Q: What chemical problem does this site on a bacterial SnoaL-like domain-containing protein pose?

A: It mixes aromatic and aliphatic side chains with charged loops, so a binder must cover greasy surface without stranding polar groups. All structures and outcomes here are computed by a prediction model, not measured.

Q: The target sequence is: MTYQTPLSTSDRFEIVEQLNLHQRYIDNDASLASAQTYIGLYWPEAEFSVKDIRENVFRGVDGLKQLYDYAHSVFPLHLMRHALGTFVIDGGDNLAHVEWNWIVTWKAEKQGVVSTGTYTDRFEKRDGVWKCLSRASNVDPNWPADLFQPWVDRQETTFKAS

The starting 85-residue helical minibinder is: SREEREMRIMKRIAEAMKKLGLDEMREELEKVIESGDKEKFAELFIKNKEWLVENHPNLFYGMGMFVFVNLMDDFQRVRKRLKEQ

Folding the sequences together gives this model.
Amino acid sequence: MTYQTPLSTSDRFEIVEQLNLHQRYIDNDASLASAQTYIGLYWPEAEFSVKDIRENVFRGVDGLKQLYDYAHSVFPLHLMRHALGTFVIDGGDNLAHVEWNWIVTWKAEKQGVVSTGTYTDRFEKRDGVWKCLSRASNVDPNWPADLFQPWVDRQETTFKAS
Amino acid sequence: SREEREMRIMKRIAEAMKKLGLDEMREELEKVIESGDKEKFAELFIKNKEWLVENHPNLFYGMGMFVFVNLMDDFQRVRKRLKEQ
């Protein structure tokens, strides 16, 4: 892909900051202010898809509010932390494609990995501001097979050394 | 099929409840499995989630991910119904 305007160093840092803010404003107790801030990290027509859910796309401001509310209704996100890693950013001409891995852990006195997966994101810069245009979430495929066996093993707090 | 996969996951959750000694909760889940009533799974999850977060967080998360991925509409209907009571 040839771009007329390659991503600058500042573009790349701004996109990474957006990814951090996405986690900051969902790993919390739900509130109107936090929900509005989370939704504001997306362009108004943005889409969030979870590929394993039927009718798997949350579209626009109303859809993202539904996603925010739904996630908080199922999970105590204030007790969890999304860790970011392994960003691959490609783009130009005010567009960026980001692939990255997520790891969710319990925060406080609880231990262990909650889940892992990947996000595939598209970002767009408009009027000097980067925001998310789409996000696709994919939970790693082993979770039904490993649902409770890895949990039993991980409840022991020792990391196995090679 | 999706329905067969969902049934297998519910049976694995019941196996975990058995291993954890959660016999009353497991018996309720077995009734859900027999009937195939996904709203009853959502109700079981909602009624027990706070206790599970505190006492069996890994079982909580497995049940929660099953709900989040597979039972969005059932969960939202049950949640709304329980709020109106």
């Amino acid at each position: 892909m040839t771009y007329q305007t390659p991503l600058s160093t500042s573009d790349r840092f701004e996109i990474v900051e957006q990814l951090n803010l996405h986690q900051r404003y969902i790993d919390n107790d739900a509130s109107l202010a936090s929900a509005q801030t989370y939704i504001g990290l997306y362009w108004p027509e943005a889409e969030f898809s979870v590929k394993d859910i039927r009718e798997n796309v949350f579209r626009g401001v109303d859809g993202l509010k539904q996603l925010y509310d739904y996630a908080h209704s199922v999970f105590p996100l204030h007790l969890m932390r999304h860790a970011l890693g392994t960003f691959v950013i490609d783009g130009g001409d005010n567009l960026a494609h980001v692939e990255w891995n997520w790891i969710v852990t319990w925060k406080a006195e609880k231990q262990g990995v909650v889940s892992t997966g990947t996000y595939t994101d598209r970002f767009e810069k408009r009027d000097g501001v980067w925001k998310c245009l789409s996000r696709a979430s994919n939970v790693d495929p082993n979770w039904p097979a490993d649902l409770f066996q890895p949990w039993v093993d991980r409840q022991e707090t020792t990391f196995k050394a090679s | 099929s999706r329905e067969e996969r969902e049934m297998r996951i519910m049976k694995r959750i019941a196996e975990a409840m058995k291993k954890l000694g959660l016999d009353e909760m497991r018996e309720e889940l077995e009734k859900v499995i027999e009937s195939g009533d996904k709203e009853k799974f959502a109700e079981l999850f909602i009624k027990n989630k706070e206790w599970l977060v505190e006492n069996h967080p890994n079982l909580f998360y497995g049940m929660g991910m099953f709900v989040f991925v597979n039972l969005m509409d059932d969960f939202q209907r049950v949640r709304k119904r329980l709020k109106e009571q």

What do p.Phe60Gln, p.Val67Ala and p.Phe75Met do in the binder's fourth helix?

A: They are predicted to be severely damaging, leaving no reliable pose. In the start, binder Phe60 rests against target Phe75, Pro76 and Trp106, Val67's backbone hydrogen-bonds to target Tyr70, and binder Phe75 covers target Tyr70, Ser73 and Val74. Losing two rings plausibly hurts, but no edit can be singled out.

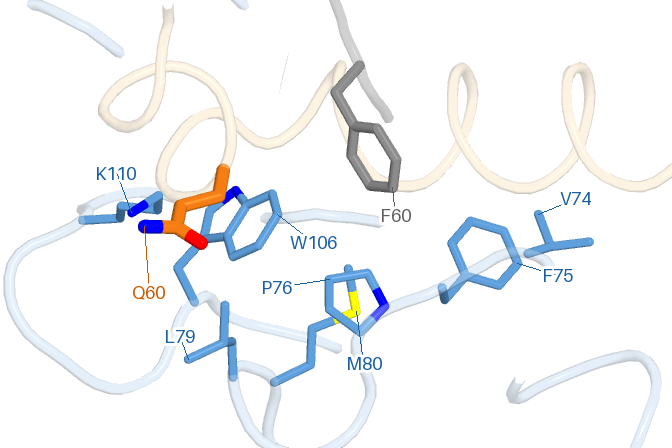
The p.Phe60Gln variant overlaid on the earlier pose near target Phe75, Pro76 and Trp106, with the old side chain gray, the new orange and target residues blue. Each close-up shows one of several predicted models, with close polar atoms joined by dashes; the description keeps to bonds found in a majority of the models.

Q: And p.Gly62Phe, in the same helix?

A: It is expected to enhance affinity and becomes the current lead. Glycine hardly reaches target Trp143 and Leu147, whereas phenylalanine lies against both and Pro144. Filling that space probably outweighs the contacts lost by binder Ile9, Ile13 and Met65.

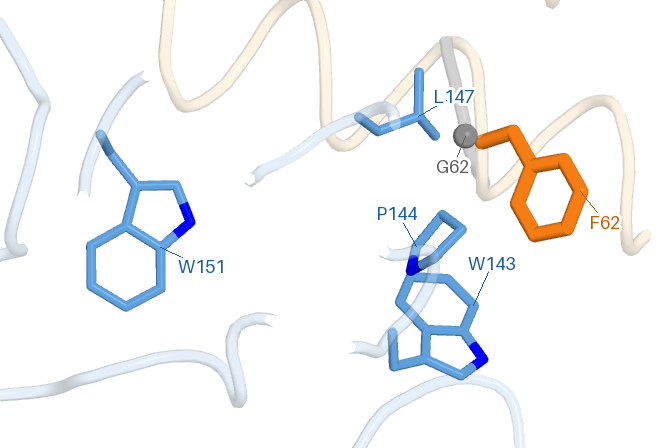
Edit p.Gly62Phe beside target Trp143, Pro144 and Leu147.

Q: What about p.Lys49Tyr in helix three, with p.Met65Asn and p.Met72Leu?

A: This variant underperforms heavily in silico. Tyr49 keeps lysine's hydrogen bond to the target's Val74 backbone but not to Ser73. Residue 65 trades target Phe75 for Val139, and residue 72 loses target Phe58. The backbone bonds from binder Val67 and Phe68 to target Tyr70 also vanish, suggesting that helix four sits less well.

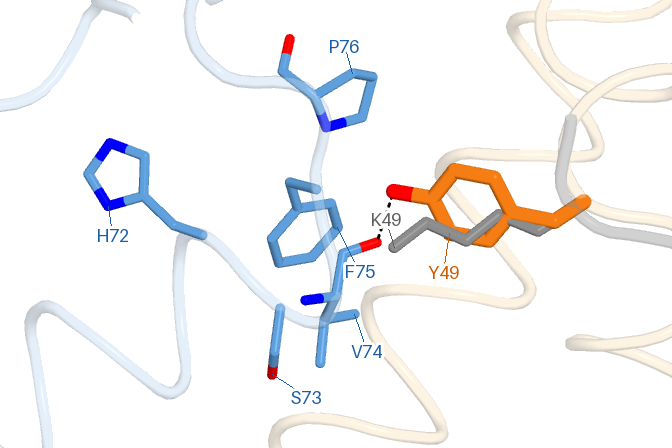
Edit p.Lys49Tyr near target Ser73 and Val74.

Q: How does p.Phe68Tyr fare?

A: It is predicted to diminish binding. Binder Phe68 nestles among target Val50, Tyr70, Ala71, Val74 and Phe75; tyrosine gives up Val50 and Ala71 and touches Ile53. This largely nonpolar pocket probably accommodates a hydroxyl poorly.

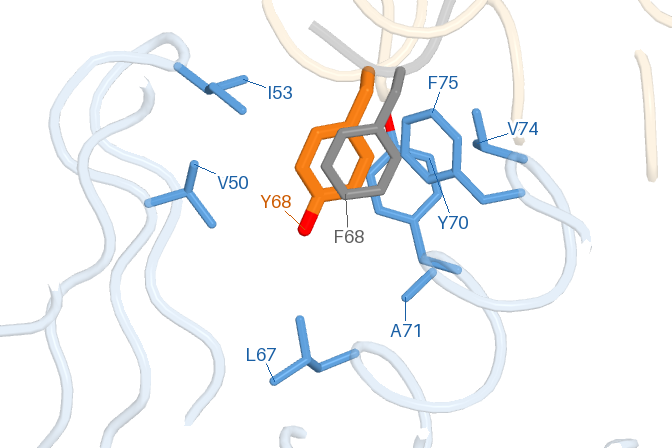
Edit p.Phe68Tyr among target Val50, Ile53, Tyr70, Ala71, Val74 and Phe75.

Q: And p.Glu54Gln with p.Phe68Asn?

A: The pair is predicted to destabilize the complex greatly, and no dependable pose emerges. Glutamine cannot keep binder Glu54's salt bridge to target Lys110, and asparagine is small and polar for Phe68's pocket. Either could contribute.

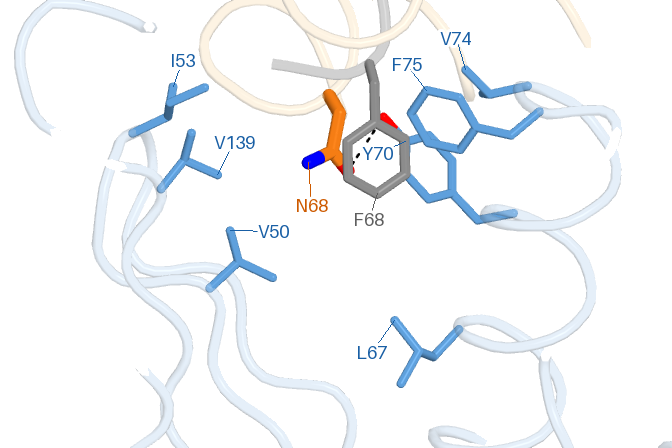
Edit p.Phe68Asn near target Val50, Tyr70, Val74 and Phe75.

Q: What does p.Phe75Leu do?

A: It is expected to reduce affinity. The binder's ring spans target Tyr70, Ser73 and Val74, while leucine reaches only Tyr70. Despite new contacts elsewhere with target Ile53, a broad, flat side chain seems preferable here.

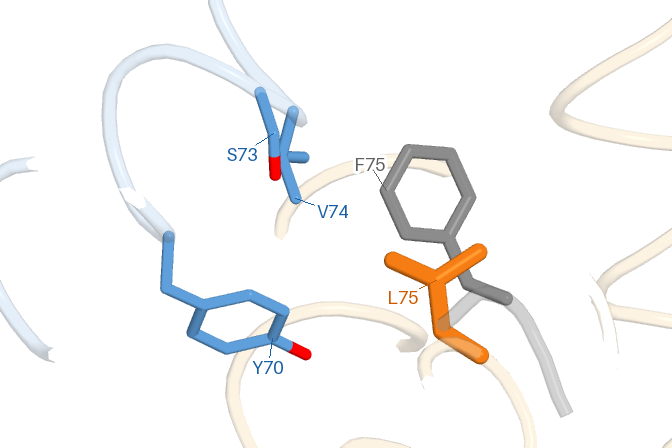
Edit p.Phe75Leu beside target Tyr70, Ser73 and Val74.

Q: What about p.Leu71Val?

A: It underperforms the current lead in silico. Binder Leu71 only grazes target Tyr70, and valine makes no lasting contact, so direct packing explains little. Binder Val67 and Phe68 lose their backbone bonds to Tyr70; perhaps valine, a poorer helix former, distorts this stretch.

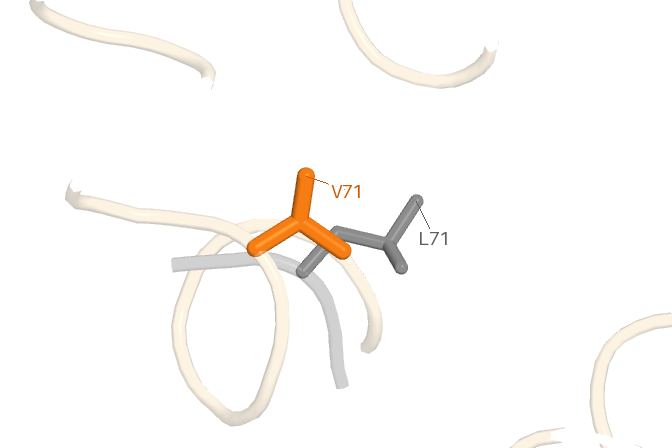
Edit p.Leu71Val, with no target residue close enough to draw.

Q: And p.Arg5Lys, in helix one, with p.Met72Lys?

A: Together they are predicted to boost binding, and both enter the current lead. Binder Lys5 meets target Ile53, where arginine had no stable contact. Lys72 keeps methionine's contacts with target Phe58 and Tyr70 and adds Asn56. Lysine's hydrocarbon stem can pack while its charge stays solvated, which may help at either position.

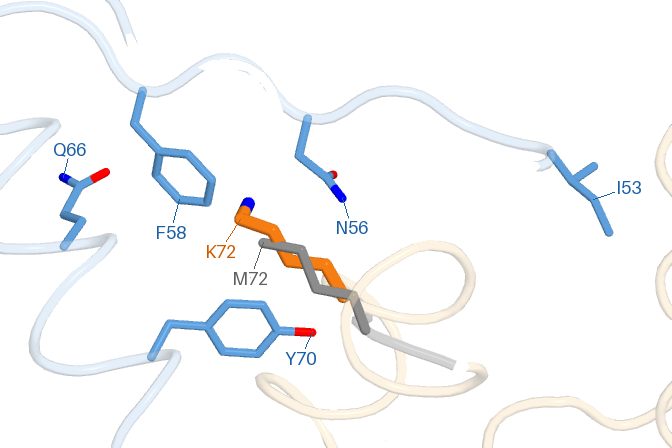
Edit p.Met72Lys near target Asn56, Phe58 and Tyr70.

Q: What does p.Phe75Tyr do?

A: It is predicted to be tolerated, without gain, and is not kept. The binder's ring still covers target Tyr70, Ser73 and Val74, and now hydrogen-bonds to Ser73's side chain and backbone. Those bonds may merely replace bonds to water.

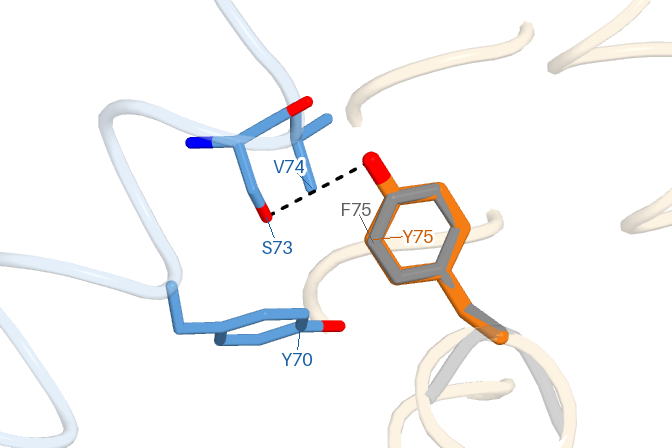
Edit p.Phe75Tyr beside target Tyr70, Ser73 and Val74.

Q: And p.Phe75Tyr combined with p.Gly64Ala and p.Val69Ala?

A: This combination is predicted to be advantageous and becomes the current lead. Binder Ala64 presses on target Phe75, which glycine scarcely touched. Ala69 sheds valine's contacts with target Val50 and Lys51 but keeps Asp52 and a backbone bond to Asn56. Tyr75 again bonds to target Ser73. Since tyrosine alone was neutral, one or both helix-favoring alanines probably matter, possibly in concert with it.

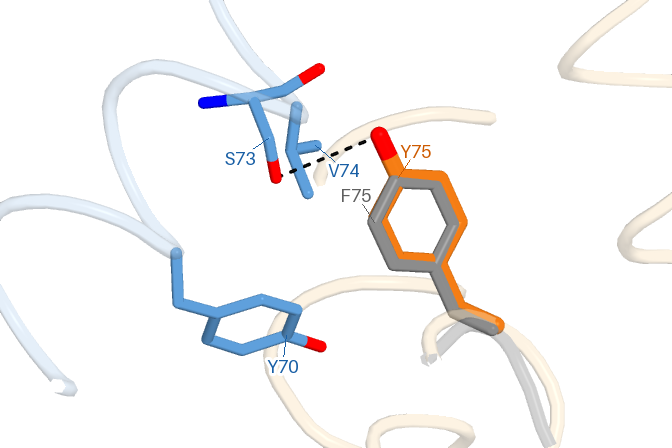
Edit p.Phe75Tyr in the combined variant, with target Tyr70, Ser73 and Val74.

Q: How does p.Val53Leu, in helix three, fare?

A: Predicted affinity is essentially unchanged, so valine stays. Leucine keeps target Pro76 and adds Trp106, but binder Phe60 loses target Phe75, perhaps cancelling the gain.

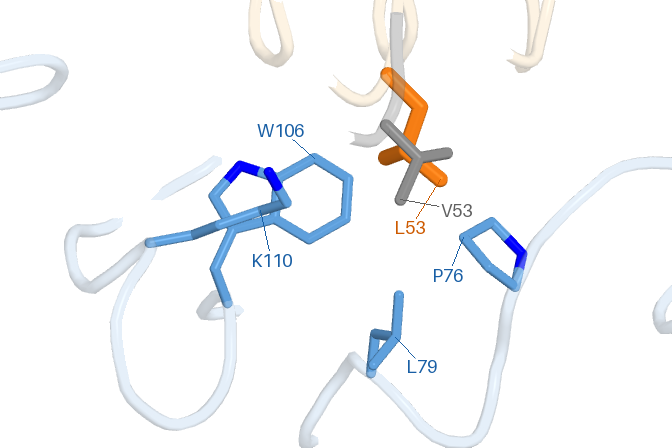
Edit p.Val53Leu near target Pro76 and Trp106.

Q: What about p.Arg2Leu, in helix one?

A: It is neutral in silico and is not adopted. Binder Arg2 touches target Ile53 and sits near the like-charged Arg54; leucine lies against both. The repulsion it removes is probably weak, perhaps screened by water.

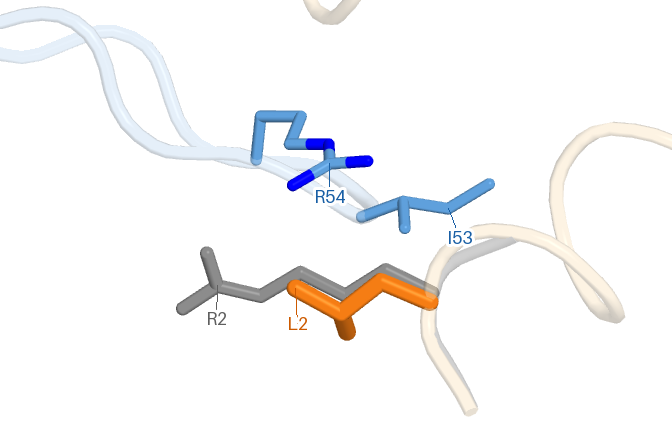
Edit p.Arg2Leu beside target Ile53 and Arg54.

Q: And p.Glu6Asp, p.Arg12Pro and p.Phe68Leu?

A: They are expected to reduce affinity sharply. The pose shifts, and the shorter Asp6 loses glutamate's contact with target Ile53 and salt bridge to Arg54. Binder Arg12 only brushed target Val152, but proline may disrupt helix one. Leu68 loses target Ala71 and Val74. The causes cannot be separated.

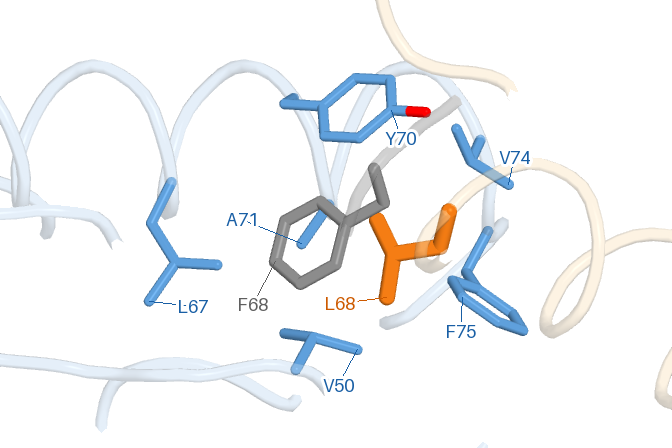
Edit p.Phe68Leu among target Val50, Tyr70, Ala71, Val74 and Phe75.

Q: What if p.Arg2Leu comes with p.Arg8Glu and p.Lys80Glu?

A: The set is predicted to be tolerated, leaving the current lead in place. Leu2 again meets target Ile53 and Arg54. Binder positions 8 and 80 make no persistent target contact with either charge, which may explain the indifference.

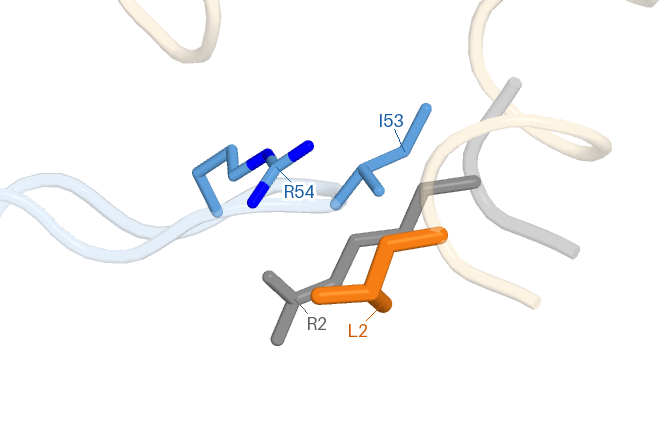
Edit p.Arg2Leu in the combined variant, with target Ile53 and Arg54.

Q: And p.Val53Ile?

A: Modelled binding holds level, so valine remains. Isoleucine, like valine, rests on target Pro76. Binder Asn58 gains target Phe148 while Phe60 loses target Phe75, and extra bulk again brings no apparent benefit.

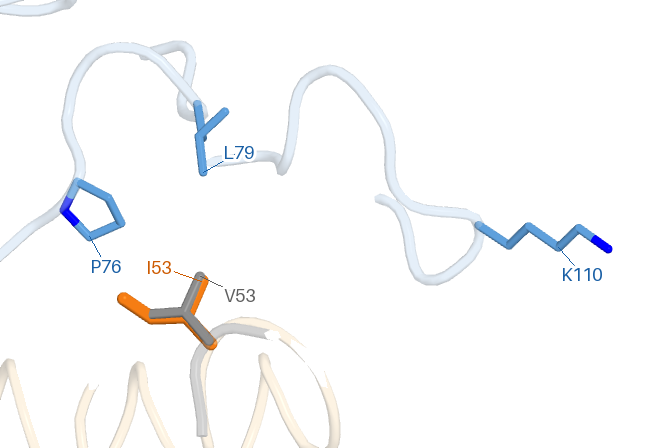
Edit p.Val53Ile near target Pro76, Leu79 and Lys110.

Q: What does p.Phe62Arg do?

A: It matches the current lead in silico and is not kept. Binder Phe62 now touches target Pro144; arginine instead lies along Trp143 and forms a salt bridge with Asp146. Reach may matter more here than aromaticity.

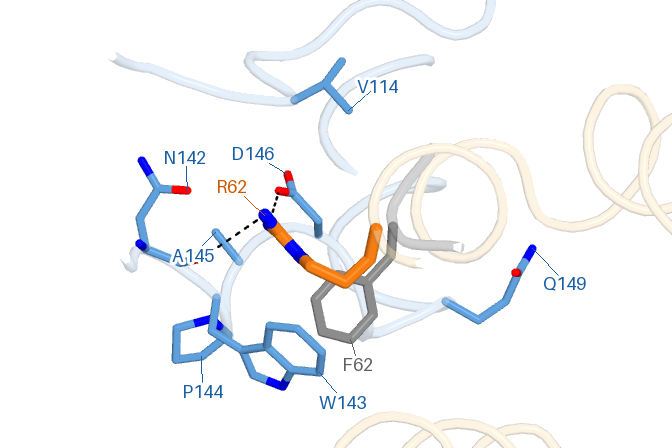
Edit p.Phe62Arg near target Trp143, Pro144 and Asp146.

Q: And p.Arg12Ile, p.Asn58Gln and p.Phe62Tyr?

A: No appreciable change in affinity is expected, and none is kept. Binder residue 12 goes from skimming target Val152 to skimming Phe148. Gln58 loses asparagine's hydrogen bond to target Trp106 and only grazes Leu147. Tyr62 adds target Trp143 and Leu147 to Pro144, possibly compensating.

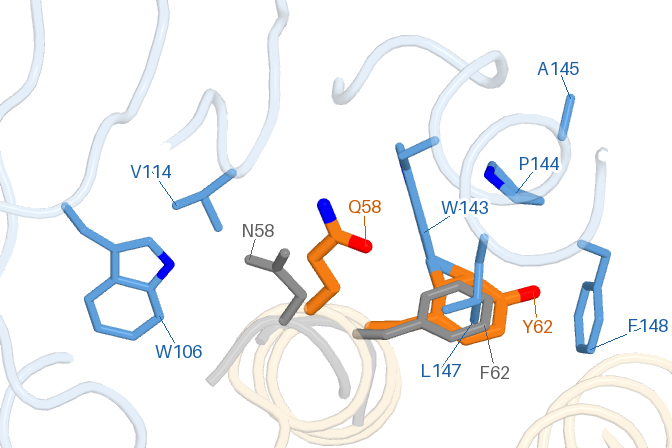
Edits p.Phe62Tyr and p.Asn58Gln near target Trp106, Trp143, Pro144 and Leu147.

Q: Which design is best overall?

A: The one carrying p.Arg5Lys, p.Gly62Phe, p.Gly64Ala, p.Val69Ala, p.Met72Lys and p.Phe75Tyr. It far outperforms the start in silico, with a confidently predicted interface.

Its sequence is: SREEKEMRIMKRIAEAMKKLGLDEMREELEKVIESGDKEKFAELFIKNKEWLVENHPNLFYFMAMFVFANLKDDYQRVRKRLKEQ

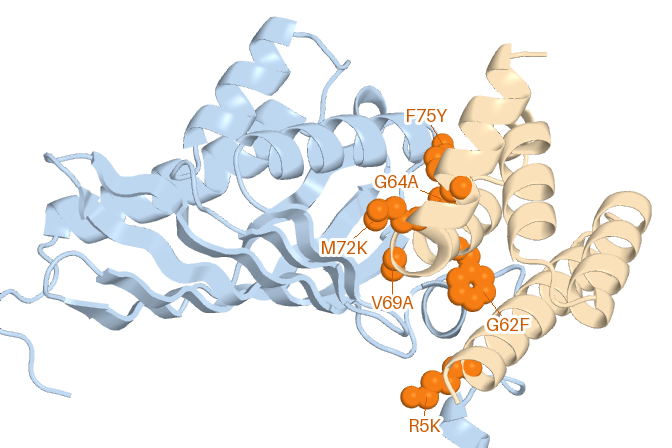
The final complex, with the target pale blue, the binder pale orange and side chains that differ from the start as orange spheres.

Q: What does this target want from a binder?

A: The predictions favor an aromatic-rich fourth helix. Binder position 68 suits phenylalanine, in the pocket around target Val50, Ala71 and Val74. Position 75 suits phenylalanine or tyrosine across target Tyr70, Ser73 and Val74, and position 62 a large side chain reaching target Trp143 or Pro144. Binder Phe60 and Tyr61 cover the region around target Phe75, though neither is tested alone.

Alanines at binder 64 and 69 and lysines at 5 and 72 are favored as parts of combinations. In the final model, binder Glu3 and Glu6 pair with target Arg54, while positions 2 and 53 appear permissive.

The predictions argue against polar groups at binder 68, leucine at 75 and valine at 71. Variants that lose the backbone bonds to target Tyr70 also fare worse, and added contacts alone do not guarantee better predicted binding.